The target is a pyridoxamine 5'-phosphate oxidase N-terminal domain-containing protein from Actinomycetes.

Target sequence: MPCGYLDHTTDDQGAPMAEPKLSDRSAERIGWLTTVTPKGRPAPRPVWFVLDGADIVVFSKPDTAKLRHIEANPEVSFHLNGNESGGAILVVNGKAHVEEGKASEAPGYLDKYGPAYAAIGFETPDAFDAEYSVRIRLVPDRTWGW

Starting antibody Fv, numbered sequentially along each chain: VH: QVQLQESGPGLVKPSETLSLTCTVSGFSIINIFLHWVRQAPGKGLEWLGVILNIGKTSYNTPFTSRLTISVDTSKNQFSLKLSSVTAADTAVYYCARSDYYVFDHWGQGTLVTVSS VL: EIVLTQSPDFQSVTPKEKVTITCRASQSVIDVLHWYQQKPDQSPKLLIKHGTTLVSGIPSRFSGSGSGTDFTLTINSLEAEDAATYYCQQGFSSLRTFGQGTKLEIK

This is the structural model for those sequences.
């Protein structure tokens, strides 16, 4: 990023730009969840997500690396894809934890991703619930972008 | 246009294997669930099973020991074999596809009578 | 297994009447509940998908409502051509099931 990147918080006339909001981008299909490994290294991967108020909800298969990372260190980052020019940036830092819940019961999840389940081999919502059985909740503490 | 058409013998003897083929056209069968459903005369609809891609199947519980569903992607066909049939297996057999968990297209159905 | 119970099993109806058919699931299917119409010697025809969504080309006198375990198909002004058997079907579970059917006949 150029050294003058903080200028993206104002327009050319010095007026504050509208603060980016995750709620305005909830229909985007892919976000990137970065976890911290035991050695303190960042580990990003693409995830499906929905919003629950300000929180980000993700479903995972059990026994994955991201779950072990979160259990050991709850600090995570989540970001959306930017555009080809490095714009449309939105990043959320916060803490993640595992909780109970099924993807089909998370408001909006089945509507958003259910049409794509066949492409990844799932014939029914309960089959996806059974395999992606771990709910991860990211509680934001800082959101930024441009 | 999306089309599904059942074919096979209309008469099968008890204890033999009922064998049907569904020929599909107007869509790619890749990542599409393909189903068999049947309806005994004067009765309701009964789901038999489904296939996704070569090899992955799920069958309704009463049929797990007798039913085989298979697909031949080079011919745009999928098939049903039901072994050890009895008169209770007399029905109209439908093939269908599902998209987003709903059966959006059905074949015309073919009556199979199990009789000696 | 998710059992779908329709009510009524049979109804004799007059044209222009409002007709209501219910489907109760033995456990929640969220909104993955669909309605089909079947006329004699024909294959089933999809009317309503995902509880409430009217399929393109289906007359607007048909509507669906409900979620979870209780679903309703409504025909607001019955036409003679609507005499048929109606089925609900859930696609939530890998063991797909249909309701037992509701037959509508014209008086």
């Amino acid at each position: 990023m150029p050294c003058g990147y903080l200028d993206h918080t104002t327009d050319d006339q010095g007026a504050p730009m509208a603060e980016p909001k995750l709620s305005d981008r909830s229909a985007e299909r892919i976000g990137w969840l970065t976890t911290v490994t035991p050695k303190g290294r960042p580990a990003p991967r693409p995830v499906w997500f929905v919003l629950d108020g300000a929180d980000i909800v993700v479903f995972s298969k059990p026994d994955t690396a991201k779950l072990r990372h979160i259990e050991a260190n709850p600090e995570v980052s989540f970001h959306l894809n930017g555009n080809e020019s490095g714009g449309a940036i939105l990043v959320v830092n916060g803490k993640a934890h595992v909780e109970e819940g099924k993807a089909s019961e998370a408001p909006g999840y089945l509507d958003k991703y259910g049409p794509a389940y066949a492409a990844i081999g799932f014939e029914t919502p309960d089959a996806f619930d059974a395999e992606y059985s771990v709910r991860i909740r990211l509680v934001p503490d800082r959101t930024w972008g441009w | 246009q999306v089309q599904l058409q059942e074919s096979g013998p209309g008469l099968v003897k008890p204890s033999e294997t009922l064998s049907l083929t569904c020929t599909v056209s107007g869509f790619s069968i890749i990542n599409i669930f393909l189903h068999w459903v049947r309806q005994a005369p004067g009765k309701g609809l009964e789901w038999l099973g489904v296939i996704l891609n070569i090899g992955k199947t799920s069958y309704n519980t009463p049929f797990t020991s007798r039913l085989t569903i298979s697909v031949d992607t080079s011919k745009n066909q999928f098939s049903l074999k039901l072994s050890s049939v009895t008169a209770a297996d007399t029905a109209v057999y439908y093939c269908a596809r599902s998209d987003y968990y709903v059966f959006d297209h059905w074949g015309q159905g073919t009556l199979v009578t199990v009789s000696s | 297994e998710i059992v779908l119970t329709q009510s009524p099993d049979f109804q004799s109806v007059t044209p222009k009447e409002k007709v209501t058919i219910t489907c109760r699931a033995s456990q929640s299917v969220i909104d993955v509940l669909h309605w089909y119409q079947q006329k004699p010697d024909q294959s089933p025809k999809l009317l309503i998908k995902h509880g409430t969504t009217l399929v393109s080309g289906i007359p607007s006198r048909f509507s669906g409502s409900g979620s979870g375990t209780d679903f309703t198909l409504t025909i607001n002004s019955l036409e003679a051509e609507d005499a048929a058997t109606y089925y609900c079907q859930q696609g939530f579970s890998s063991l797909r099931t249909f309701g037992q059917g509701t037959k509508l006949e014209i008086k």

Every structure and outcome here comes from a computed prediction of the interface, and none is measured.

Heavy F33N + heavy K56Y ranks far lower than the starting design, which remains the incumbent. Heavy Phe33, in CDR-H1, rests against target Ala118, Phe122 and Glu123, while heavy Lys56, in CDR-H2, only grazes target Gly121. The mutant cannot be placed reliably, so its contacts are unknown. Replacing a well-packed ring with a small amide is the likelier cause, although the two mutations are not separated.

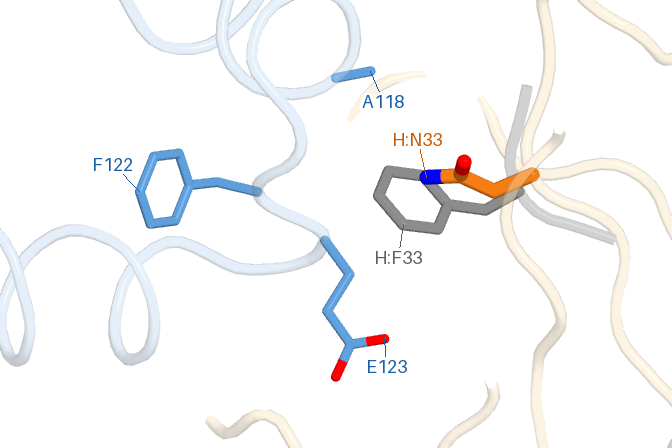
Heavy F33N is overlaid on the incumbent's pose, with the old side chain in gray, the new one in orange and target Ala118, Phe122 and Glu123 in blue. These views use one predicted model apiece and draw its polar contacts as dashes; the description keeps to bonds found in a majority of the models.

Light F92L + light R96T is predicted to bind far worse. Both positions lie in CDR-L3. Light Phe92 lies against target Ser104, Pro125 and Asp126 and shares a backbone hydrogen bond with Asp126. Light Arg96 contacts target Glu123 and Thr124, holding the glutamate by a salt bridge and a hydrogen bond to its backbone. No dependable pose emerges for the mutant. Threonine has neither the reach nor the charge of arginine, and leucine lacks a flat aromatic face, so either mutation could contribute.

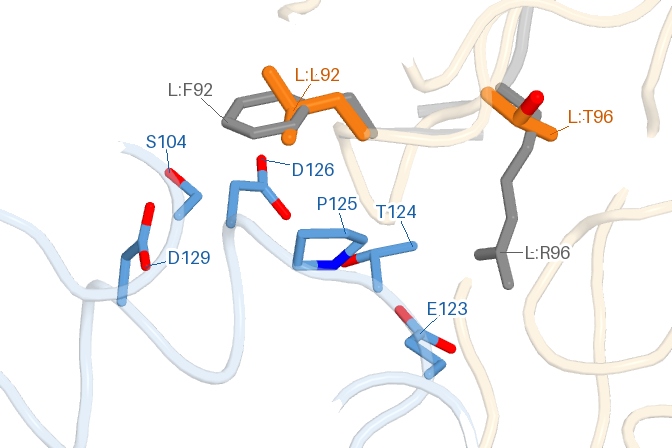
Light F92L + light R96T is overlaid on the incumbent's pose near target Ser104, Glu123, Thr124, Pro125 and Asp126.

With heavy Y100N + heavy Y101I, in CDR-H3, the design ranks far lower. In the incumbent, heavy Tyr100 hydrogen-bonds to the backbone of target Leu110 and covers target Gly114 and Pro115. Heavy Tyr101 bonds to the backbone of target Gly114 and lies along target Glu123, Thr124 and Pro125. Removing both rings probably takes away much of the loop's contact surface, but the mutant's placement is uncertain and neither mutation can be blamed alone.

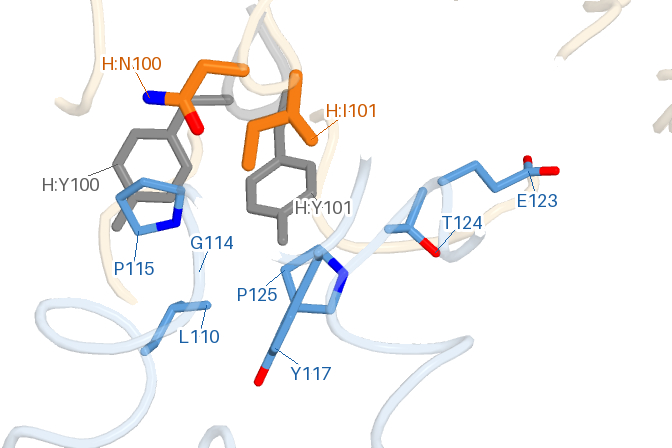
Heavy Y100N + heavy Y101I is shown with target Leu110, Gly114, Pro115, Tyr117 and Glu123 to Pro125.

Light G91Q, in CDR-L3, is predicted to bind better and becomes the incumbent. Like the glycine before it, light Gln91 only brushes target Thr124 and Pro125. The changes appear elsewhere: heavy Tyr101 moves its hydrogen bond from the backbone of target Gly114 to that of target Phe122, and the backbone of light Ser94 loses its bond to target Asp126. The added side chain may settle the neighboring loops, but direct contacts do not explain the gain.

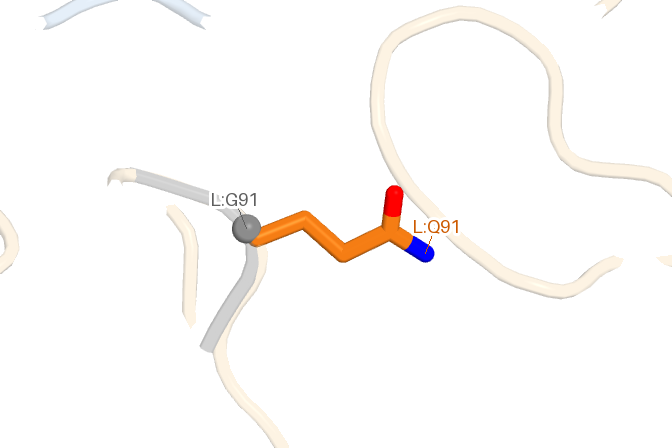
Light G91Q is shown with no target residue close enough to draw.

Heavy V50N + light V32Y ranks far lower than the new incumbent. Both valines make marginal contact, heavy Val50 (CDR-H2) with target Glu123 and light Val32 (CDR-L1) with target Leu110 and Pro125. The prediction gives no trustworthy complex for the mutant. Tyrosine may be too bulky for its site, or asparagine too polar for its own, but such slight contacts leave the cause open.

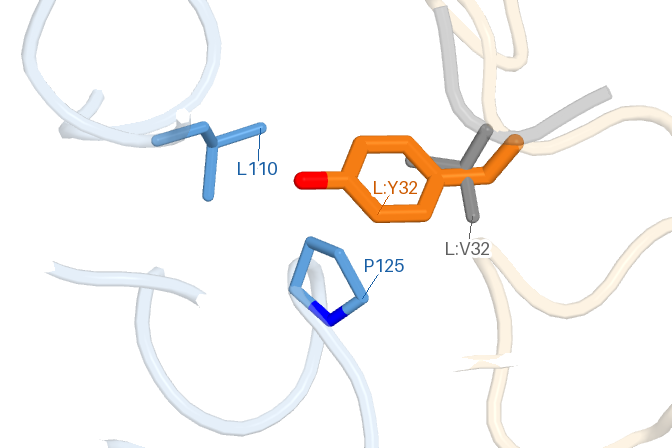
Light V32Y is shown beside target Leu110 and Pro125.

Light R96N on its own is predicted to bind worse. The arginine leans on target Glu123 and forms a salt bridge with it, whereas the shorter, neutral asparagine makes no lasting contact with the target. Heavy Tyr101 also loses its bond to the backbone of target Phe122, and light Ile30 comes away from target Ser104. As a single mutation, this is direct support for arginine here, probably because it can reach the glutamate and offset its charge.

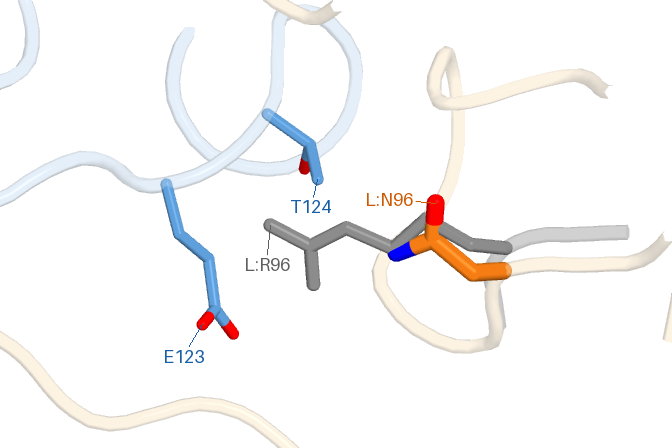
Light R96N is shown with target Glu123 and Thr124.

Heavy Y100N + light F92Y ranks higher, and both mutations join light G91Q in the incumbent. Heavy Asn100 keeps the tyrosine's hydrogen bond to the backbone of target Leu110 and its contact with target Gly114 and Pro115. Light Tyr92 gives up target Ser104 and gains a hydrogen bond to target Asp129, keeping the phenylalanine's other contacts. Nearby, heavy Leu52 now meets target Ala118, and heavy Tyr101 settles against target Leu110 and Gly114. Neither mutation can take the credit alone. Since asparagine is tolerated here, the earlier drop with heavy Y100N + heavy Y101I may owe more to the isoleucine.

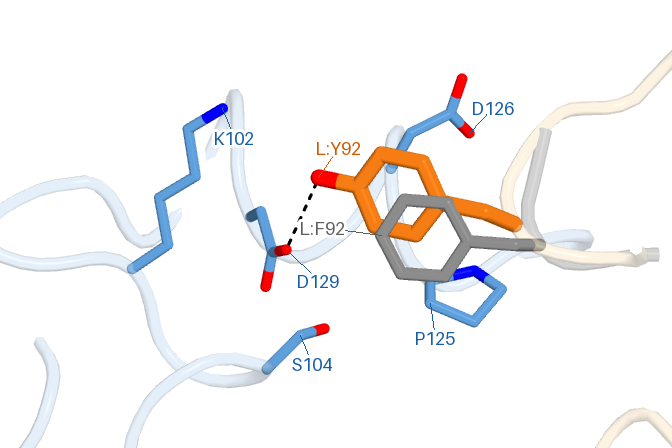
Light F92Y is shown among target Lys102, Ser104, Pro125, Asp126 and Asp129.

Predicted binding is far worse with heavy S58G + heavy N100Q. Glycine removes the CDR-H2 hydroxyl that bonds to target Glu123. Heavy Gln100 still touches target Pro115 but loses target Gly114 and the bond to the backbone of target Leu110, perhaps because the extra methylene displaces its amide. Packing also lapses between heavy Tyr101 and target Glu123, and between light Val32 and target Pro125. Each mutation costs a hydrogen bond, so both may matter.

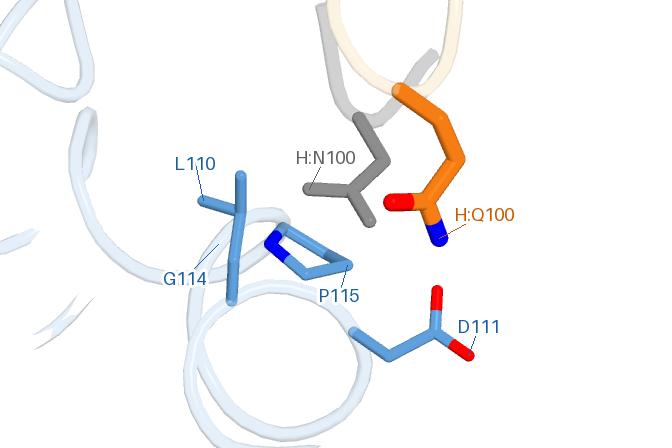
Heavy N100Q is shown with target Leu110, Asp111, Gly114 and Pro115.

Light S93L, in CDR-L3, ranks far lower. In the incumbent, light Ser93 only skims target Thr124 and Asp126, yet with leucine the binder has no reliable placement. Lost contacts alone do not account for so large a drop. A bulky hydrophobic side chain may crowd this polar patch or distort the loop.

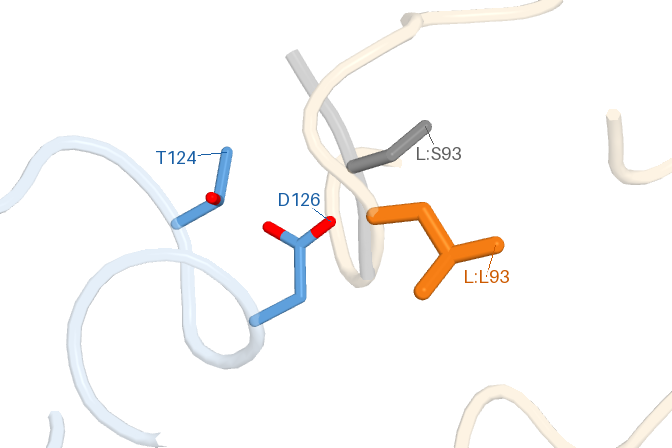
Light S93L is shown next to target Thr124 and Asp126.

Heavy N100D + light Q91G is predicted to bind far worse. Heavy Asn100 bonds to the backbone of target Leu110 and rests on target Gly114 and Pro115, while light Gln91 hardly reaches the target. The mutant's pose is too uncertain to read. A charged aspartate side chain cannot donate a hydrogen bond as the amide can, and it would sit near the acidic target Asp111. The second mutation undoes an earlier gain, however, so the aspartate's share is unknown.

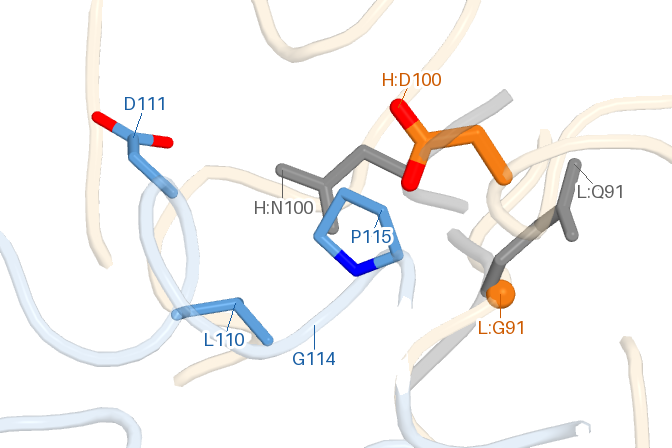
Heavy N100D + light Q91G is shown with target Leu110, Asp111, Gly114 and Pro115.

The design carrying heavy Y101R + light I30Q ranks far lower. In the incumbent, heavy Tyr101 is surrounded by target Leu110, Gly114, Tyr117, Glu123, Thr124 and Pro125, and light Ile30, in CDR-L1, touches target Ser104 and Glu105. No convincing complex is predicted after the change. Both mutations put flexible polar side chains where a ring or a branched hydrocarbon was packed, which plausibly loosens the fit.

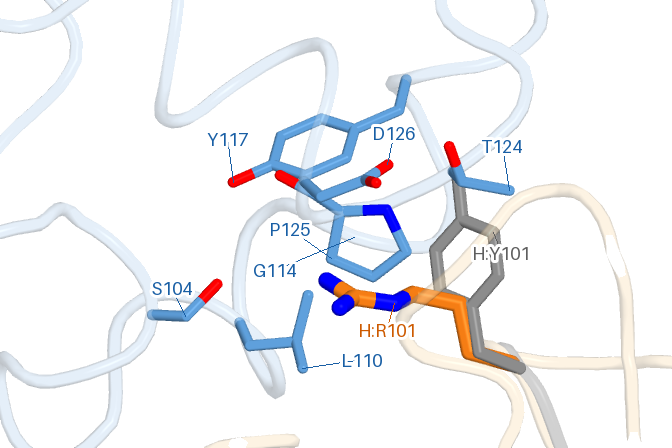
Heavy Y101R is overlaid on the incumbent's pose among target residues including Leu110, Gly114, Tyr117, Thr124 and Pro125.

Heavy Y101L is predicted to bind worse. Of the tyrosine's broad set of partners, leucine keeps only target Pro125. Heavy Asn100 also lets go of target Leu110 and Gly114, and heavy Leu52 leaves target Ala118. Light Ser93 gains a hydrogen bond to target Asp126, but light Asp31 comes close to the similarly charged target Asp111. Hydrophobicity alone seems insufficient here, and the ring probably both fills the site and positions its neighbors.

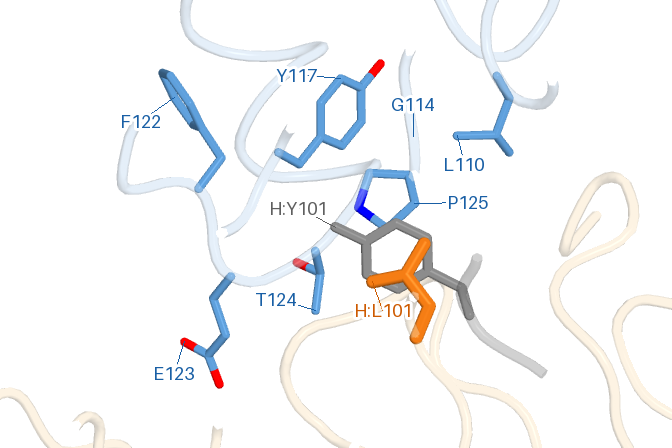
Heavy Y101L is shown with target Leu110, Gly114, Tyr117 and Phe122 to Pro125.

Heavy Y101L + light V32D ranks far lower than the incumbent. Along with the tyrosine's packing, this design gives up a valine that sits against target Pro125, and it cannot be positioned with confidence. The drop is larger than with heavy Y101L alone, which suggests a further cost from putting a carboxylate beside the nonpolar proline ring on an already acidic surface.

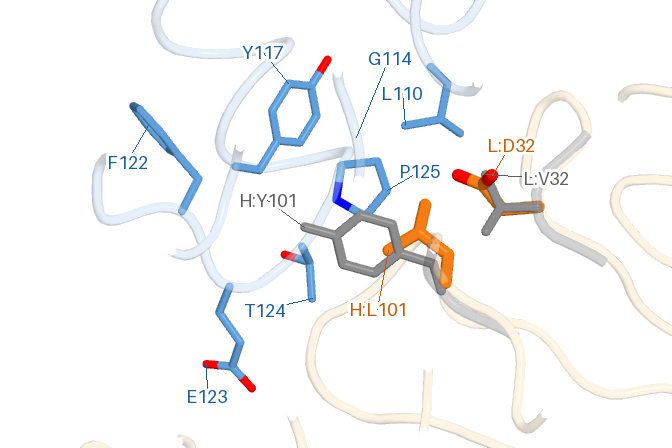
Heavy Y101L + light V32D is overlaid on the incumbent's pose near target Leu110, Gly114, Tyr117 and Phe122 to Pro125.

Light Y92F + light L95P is predicted to bind far better and takes over as the incumbent. The restored light Phe92 trades the hydrogen bond to target Asp129 for contact with target Ser104. Light position 95 has no stable contact with the target as either leucine or proline. Around it, light Ser93 gains a hydrogen bond to target Asp126, light Ser94 gains one to target Glu123, and heavy Val50 closes on that glutamate. Heavy Asn100 loses target Leu110 and Gly114, and heavy Tyr101 also loses target Leu110. Proline may hold CDR-L3 in a shape that presents its serines well, though its effect is not isolated.

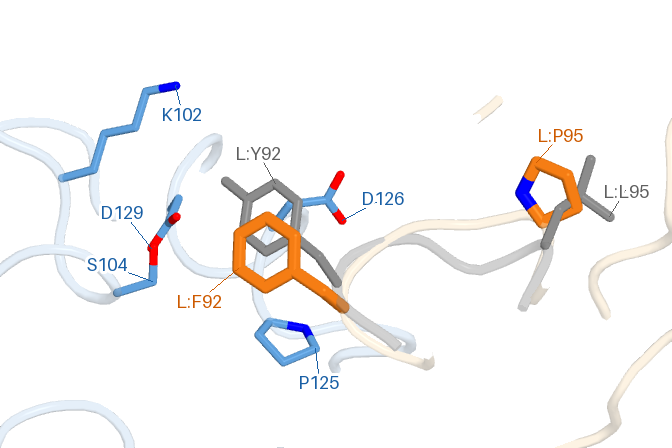
Light Y92F + light L95P is shown with target Lys102, Ser104, Pro125, Asp126 and Asp129.

Light F92N + light S93K ranks far lower. Light Asn92 retains the backbone hydrogen bond with target Asp126 but none of the ring's packing against target Ser104, Pro125 and Asp126. Light Lys93 merely rests against target Asp126, losing the serine's hydrogen bond and forming no salt bridge despite its opposite charge. New contacts from heavy Asn100 to target Gly114, light Ile30 to target Glu105 and light Val32 to target Pro125 do not make up the difference.

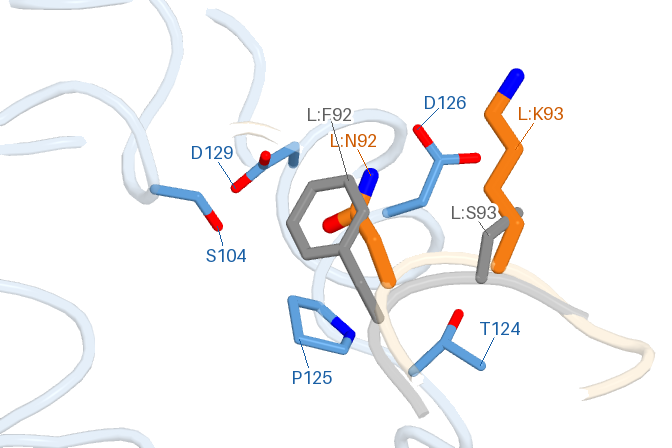
Light F92N + light S93K is shown with target Ser104, Thr124, Pro125, Asp126 and Asp129.

The best design overall differs from the start by heavy Y100N + light G91Q + light L95P. It ranks far higher than the start, and its interface is predicted with confidence.

Final sequence: VH: QVQLQESGPGLVKPSETLSLTCTVSGFSIINIFLHWVRQAPGKGLEWLGVILNIGKTSYNTPFTSRLTISVDTSKNQFSLKLSSVTAADTAVYYCARSDNYVFDHWGQGTLVTVSS VL: EIVLTQSPDFQSVTPKEKVTITCRASQSVIDVLHWYQQKPDQSPKLLIKHGTTLVSGIPSRFSGSGSGTDFTLTINSLEAEDAATYYCQQQFSSPRTFGQGTKLEIK

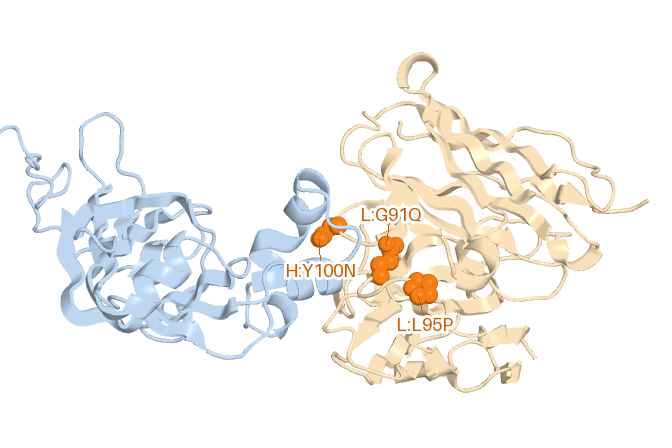
The whole final complex is shown with the target in pale blue, the binder in pale orange and the side chains that differ from the start as orange spheres.

The predictions favor a binder that surrounds the target stretch from Glu123 to Asp126. Target Glu123 is best met by a long, positive side chain, light Arg96, with hydrogen bonds from heavy Ser58 and light Ser94. Target Asp126 pairs with the small, polar light Ser93 and the backbone of light position 92. Aromatic rings carry much of the packing: tyrosine at heavy 101, phenylalanine at heavy 33, and phenylalanine or tyrosine at light 92. Asparagine suffices at heavy 100. Glutamine at light 91 and proline at light 95 belong to the favored combination despite making little or no contact, possibly because they shape the loop.

Single mutations argue against asparagine at light 96 and leucine at heavy 101 or light 93. With less certainty, the paired mutations argue against removing the other rings, lengthening heavy Asn100, enlarging light Val32, or bringing an acidic side chain toward this acidic surface at heavy 100 or light 32.